# Fitting a Helical Minibinder to a DUF2577 Protein

A phenylalanine projects from a strand of the DUF2577 domain-containing protein of Eubacteriales, the target in this study. The site around it spans neighbouring strands, loops and a helix. Nothing here has been measured: structures and effects on binding alike are computed predictions.

Target sequence: MAESAVELVKRAAVEAVQAKKPLELRFGSVSGVSPLSVKVEEKLALTSEFLIVPQRLSDLEPGDFVALLRMQGGGRYLVLDRLGGTA

Starting binder sequence: DDDDDKKVVKLLIKFFKILSKLIRRLHKKFKKGSKKAKIATRLASIFERLVAEFKSERGDDDDDDDDDEVAEAARRMAARAVANLLKFLS

Modelled complex:
Amino acid sequence: MAESAVELVKRAAVEAVQAKKPLELRFGSVSGVSPLSVKVEEKLALTSEFLIVPQRLSDLEPGDFVALLRMQGGGRYLVLDRLGGTA
Amino acid sequence: DDDDDKKVVKLLIKFFKILSKLIRRLHKKFKKGSKKAKIATRLASIFERLVAEFKSERGDDDDDDDDDEVAEAARRMAARAVANLLKFLS
């Protein structure tokens, strides 16, 4: 289900308030594509089922850096945008 | 309900505004042309665009004499985001 970036960020913020958890902005690198996986720090690897990817970012590649917004009390992450590459 | 949505949008605007300002200050400390400098520029632009979009959706009429509670929450969130960014860049 495609939503604008503004709507997704608003929903993430509402869900964070409802879960009584602060909204978190995290950063990571794409470790794989097809299926998409993103490594956040040394300890967390997010596979595609935990990622919400706007259609405009369908061309992510390994080594790309991304900003992530934690949604639904930590269950899923919105990929906000590409920050550049070469992990 | 409707008041909660307005507070959330107000919080987001303050969070991204503070965050973009902090990131632009960090950018000045990075070597020109470095990966860190490029990432900082990109992040600040992303957040500034989000602020503009949220203000366009809501209207831009009530952010100067804001609730101290919202401002404090935004500052805490922005500080944490900067800490996460610095860890990622380290």
């Amino acid at each position: 289900m495609a939503e604008s970036a503004v709507e997704l960020v608003k929903r993430a913020a509402v869900e964070a308030v409802q879960a009584k958890k602060p909204l978190e902005l995290r950063f990571g690198s794409v470790s794989g594509v097809s299926p998409l996986s993103v490594k956040v720090e040394e300890k967390l690897a997010l596979t595609s089922e935990f990622l919400i990817v706007p259609q405009r970012l369908s061309d992510l590649e390994p080594g790309d850096f991304v900003a992530l917004l934690r949604m639904q009390g930590g269950g899923r992450y919105l990929v906000l945008d590409r920050l550049g590459g070469t992990a | 309900d409707d008041d909660d949505d307005k507070k959330v949008v107000k919080l987001l605007i303050k969070f991204f505004k503070i965050l973009s300002k902090l990131i632009r200050r960090l950018h000045k400390k990075f070597k020109k042309g470095s990966k860190k400098a490029k990432i900082a520029t990109r992040l600040a632009s992303i957040f500034e665009r989000l602020v503009a979009e949220f203000k366009s959706e809501r209207g831009d009429d009530d952010d100067d004499d804001d609730d101290d509670e919202v401002a404090e929450a935004a500052r805490r969130m922005a500080a944490r985001a900067v800490a996460n960014l610095l860890k990622f860049l380290s």

The binder has 90 residues in three helices. Helix 1 lies against the target's helix, helix 2 runs from target L83 and D81 to V6, and helix 3 follows the strand bearing that phenylalanine, F27. Each design makes replacements in the best binder so far, called the template, and is compared with it.

## Design 1: A81R and F88L

Introducing A81R and F88L into the binder greatly lowers its predicted affinity for the target. In helix 3, A81 rests against target L25. Arginine adds a hydrogen bond to that residue's backbone but brings positive charge near target R26, and binder N84 loses its own bond to L25. Leucine at 88 retains target F27 and F65 but gives up G28. Repulsion and reduced packing may both contribute, and neither replacement is kept.

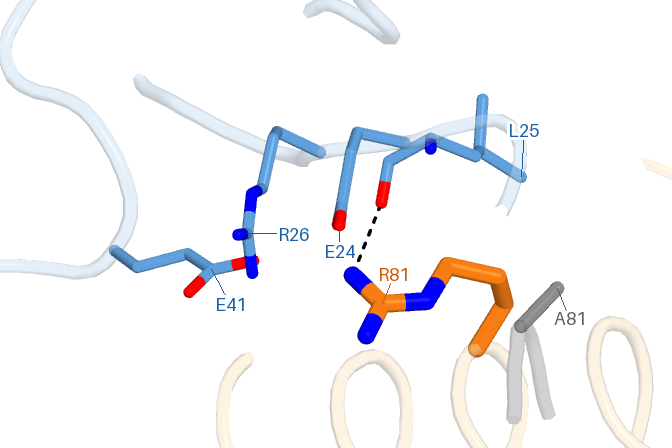
Binder A81R beside target E24, L25, R26 and E41, with the old side chain gray, the new one orange and target residues blue. Only one of the repeated predictions is pictured each time, with dashes for its possible hydrogen bonds; only those that persist from model to model count as bonds in the text.

## Design 2: R42N and E53W

The R42N/E53W variant, set against the template, is predicted to be a stronger binder. In helix 2, position 42 trades a salt bridge with target D81 and a hydrogen bond to the R82 backbone for a bond to the L83 backbone. The broad tryptophan ring at 53 keeps target V6 and also reaches E3. This comparison cannot divide the credit, and both replacements enter the template.

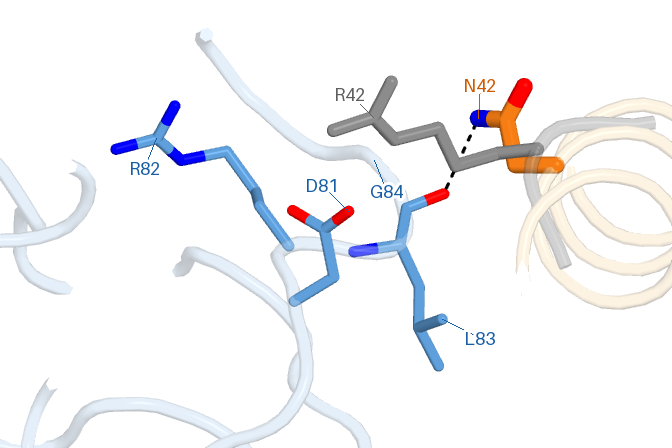
Binder R42N beside target D81, R82, L83 and G84.

## Design 3: K87R

The modelled interface after K87R is plausibly as stable as before. Lysine in helix 3 only grazes target E41, whereas arginine forms a salt bridge with it. Such pairs often gain little because water competes for both charges. The template is unchanged.

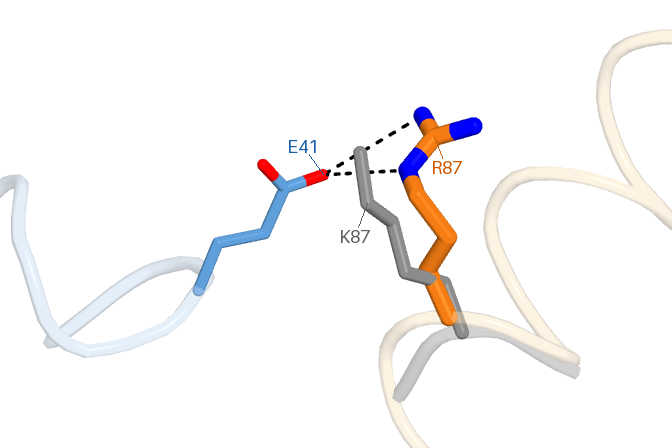
Binder K87R beside target E41.

## Design 4: F88I

Introducing F88I leaves the binder's predicted affinity about the same. Isoleucine still covers target F27 and F65, exchanging G28 for E41. An aromatic ring therefore seems dispensable at this position, although the template retains F88.

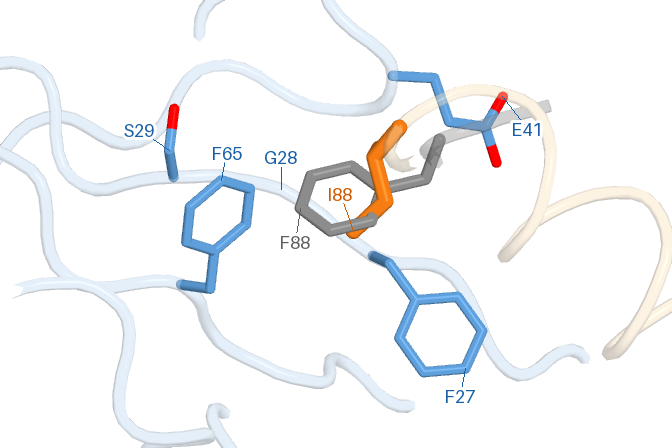
Binder F88I among target F27, G28, E41 and F65.

## Design 5: L50Y, R80E, N84T and L85Q

The variant with L50Y, R80E, N84T and L85Q is predicted to bind far more weakly than the template. In helix 2, tyrosine extends the scant contact of L50 to target A5, V9, R56 and L80. In helix 3, E80 and T84 make no lasting contact, so the hold of N84 on target F27 and the L25 backbone disappears. Binder Q85 takes over that backbone bond but leaves F27. Disturbed packing around F27 may outweigh the additions, and all four replacements are dropped.

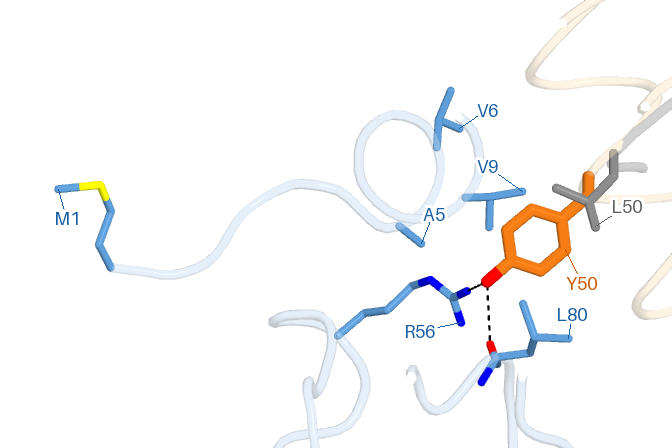
Binder L50Y among target A5, V6, V9, R56 and L80.

## Design 6: I46V and F88Y

After I46V and F88Y, the computed interface is plausibly less stable. The shorter valine in helix 2 still meets target D81, while tyrosine keeps the contacts of F88 and adds target E41 and a hydrogen bond to the G28 backbone. Elsewhere, binder I39 loses target L83, and binder M77 loses target P22. The new bond may not repay that lost packing, and the template stands.

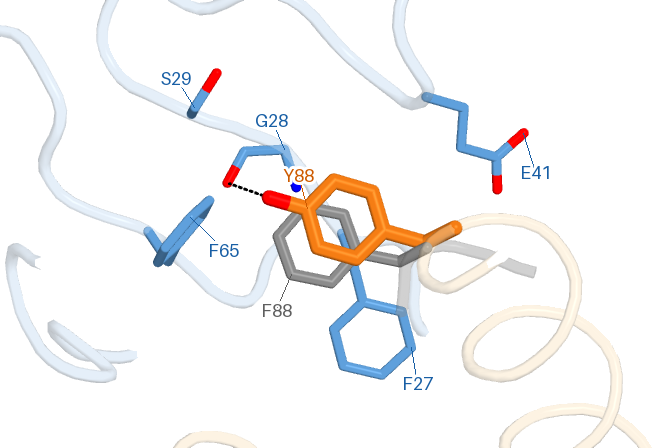
Binder F88Y among target F27, G28, E41 and F65.

## Design 7: L85F

Introducing L85F into the binder raises its predicted affinity. Both side chains lie against target F27, so the gain involves no new partner. A larger, aromatic surface probably fits that ring more fully. F85 joins the template.

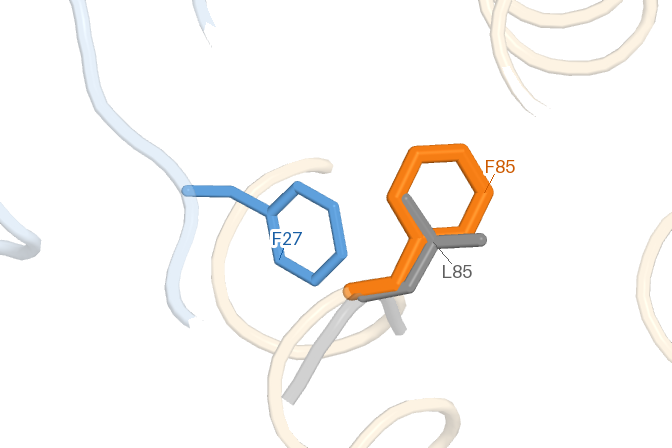
Binder L85F beside target F27.

## Design 8: L12D, F54V, R80Y and F85M

The variant carrying L12D, F54V, R80Y and F85M is expected to be a far weaker binder than the template. It cannot be placed reliably on the target, so only the former contacts offer clues. Binder L12 meets target V9 and A13, a nonpolar patch ill suited to aspartate. The replacements also remove the binder's rings at 54 and 85, which face the target's helix and F27, respectively, while R80 merely brushes target P22. None is carried forward.

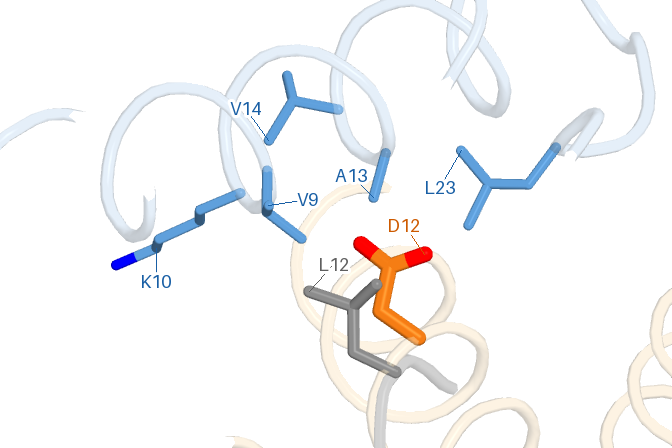
Binder L12D, laid onto the earlier design's pose, near target V9, K10 and A13.

## Design 9: F54L and K87N

The predicted interface after F54L and K87N is plausibly less stable. Binder F54 spans target V6, V9 and K10, none of which leucine steadily reaches. Asparagine at 87 loses the salt bridge that lysine makes with target E41 in the current template. Either loss could matter, and both replacements are discarded.

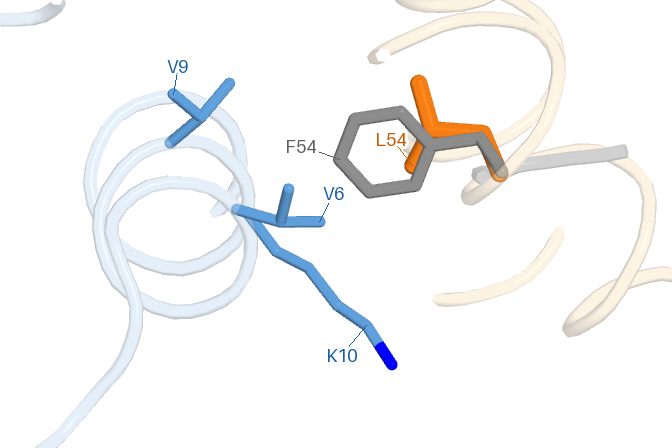
Binder F54L beside target V6, V9 and K10.

## Design 10: N42R

Introducing N42R keeps the binder's predicted affinity about level. Arginine recovers its salt bridge with target D81 and its bond to the R82 backbone, and both residues lean on target L83. Their equivalence suggests that E53W supplied the gain in design 2, although the template has since changed. N42 stays.

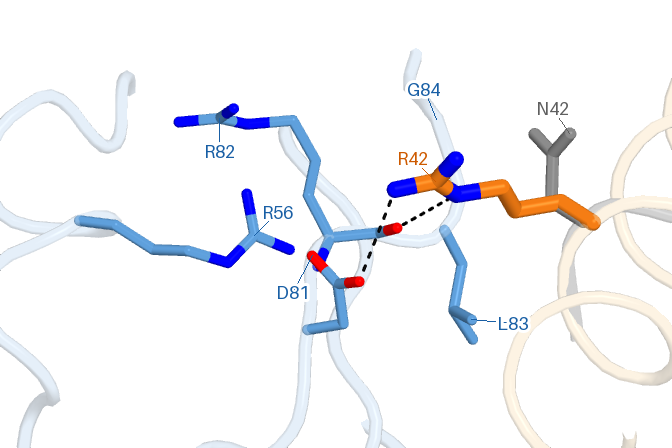
Binder N42R beside target D81, R82 and L83.

## Design 11: V8I and K87H

The V8I/K87H variant is modelled as a binder equivalent to the template. In helix 1, isoleucine meets target A13, V14 and V17, just as valine does. Histidine at 87 touches target E41 without the salt bridge, again suggesting that this charge pair contributes little. Neither replacement is adopted.

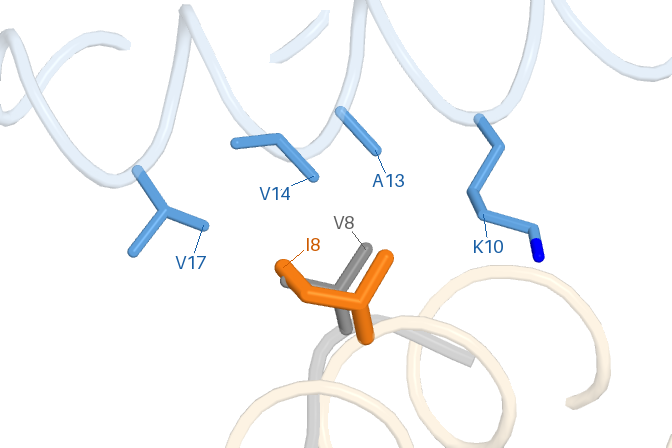
Binder V8I beside target K10, A13, V14 and V17.

## Design 12: L50T

The modelled interface after L50T is plausibly much less stable. Leucine contacts target M1, whereas threonine contacts V9, and binder K87 loses its salt bridge with target E41. These changes do not readily explain so large an effect. Threonine is smaller, more polar and less suited to a helix, so it may unsettle helix 2. The template keeps L50.

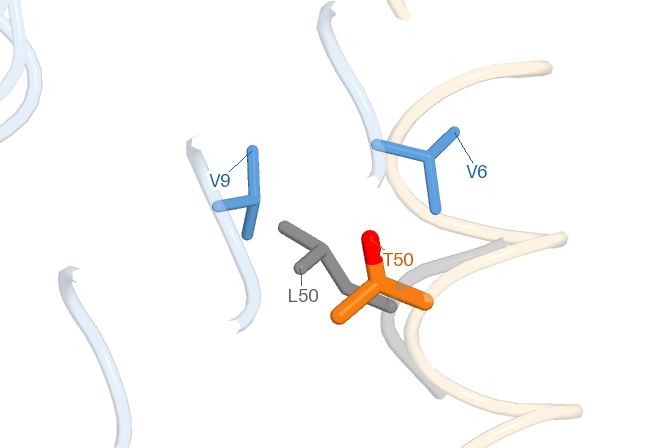
Binder L50T near target V6 and V9, with the old binder laid onto the new pose.

## Design 13: D5Q, E57L, A81Y and F85E

Introducing D5Q, E57L, A81Y and F85E sharply lowers the binder's predicted affinity. No dependable bound arrangement emerges. In the template, D5 hardly reaches target K10, but E57 forms a salt bridge with it that leucine cannot make. Tyrosine at 81 may crowd target L25, and glutamate at 85 would set a charge against target F27. The causes cannot be separated, and the template stands.

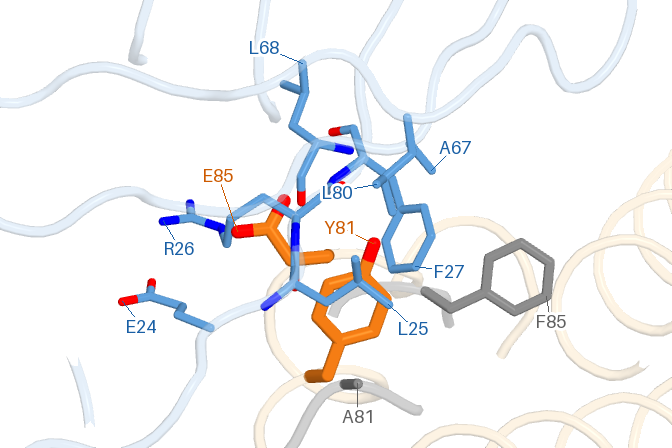
Binder A81Y and F85E, laid onto the earlier design's pose, near target E24, L25, R26 and F27.

## Design 14: I46T, A71I, R80K and K87R

Set against the template, the variant with I46T, A71I, R80K and K87R is a stronger predicted binder. Threonine at 46 keeps the contact with target D81, adds a hydrogen bond to it and reaches L80, which binder L50 now also meets. Binder I71 and K80 have no lasting target contact, and R87 preserves the salt bridge to target E41. T46 offers the most visible explanation, but no variant isolates it. All four replacements enter the template.

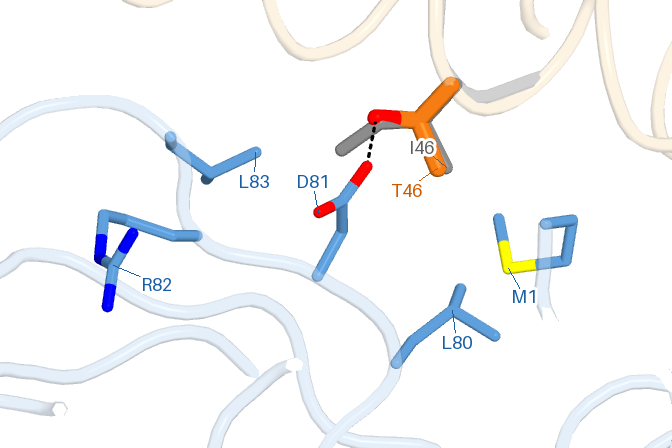
Binder I46T beside target L80, D81, R82 and L83.

## Design 15: K38L, R49P, F85R and F88K

After K38L, R49P, F85R and F88K, the computed interface is plausibly far less stable. The binder's position on the target becomes uncertain. Its K38 only skims target L83, but proline at 49 removes a salt bridge with target D81 and probably distorts helix 2. Charges at 85 and 88 would face the nonpolar patch of target F27 and F65. The replacements are set aside.

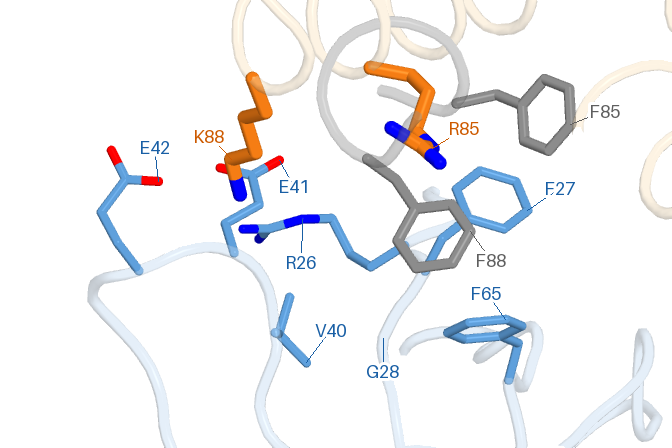
Binder F88K and F85R, laid onto the earlier design's pose, near target F27, G28, E41 and F65.

## Design 16: L43F

Introducing L43F into the binder lowers its predicted affinity. Phenylalanine in helix 2 retains target F27 and L83 and adds V66 and A67. However, binder N42 loses its bond to the target's L83 backbone, and binder T46 loses target L80. The larger ring may displace its neighbours, and L43 is retained.

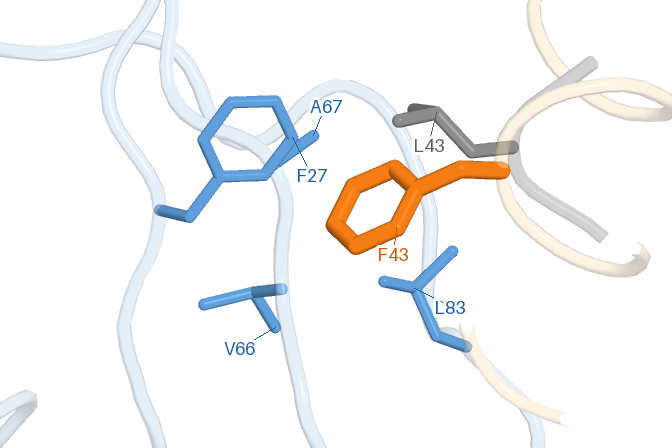
Binder L43F among target F27, V66, A67 and L83.

## What the target asks of a binder

Design 14 is the best overall and is predicted to bind far more strongly than the starting binder. It carries R42N, I46T, E53W, A71I, R80K, L85F and K87R.

Final binder sequence: DDDDDKKVVKLLIKFFKILSKLIRRLHKKFKKGSKKAKIATNLASTFERLVAWFKSERGDDDDDDDDDEVIEAARRMAAKAVANFLRFLS

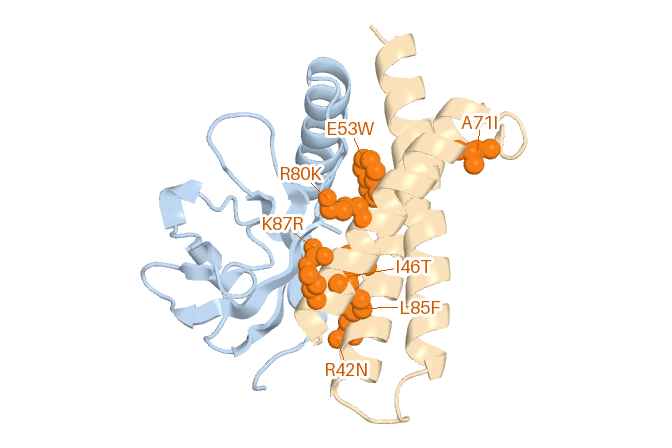
The final complex, with the target pale blue, the binder pale orange and side chains that differ from the start as orange spheres.

The predictions favor a nonpolar enclosure for target F27, built from binder phenylalanine at 85, leucine at 43, and phenylalanine or isoleucine at 88. They also favor leucine at 50. Evidence from combined replacements supports binder L12, W53 and F54 against the target's helix, a small residue at 81, and hydrogen bonds from binder N84 and T46 to the target's L25 backbone and D81, respectively. Binder positions 42 and 87 accept more than one polar side chain.

The predictions argue against charges facing the nonpolar patches, proline within helix 2, and extra bulk at binder positions 43 and 81. Added contacts appear to help only when the surrounding fit survives.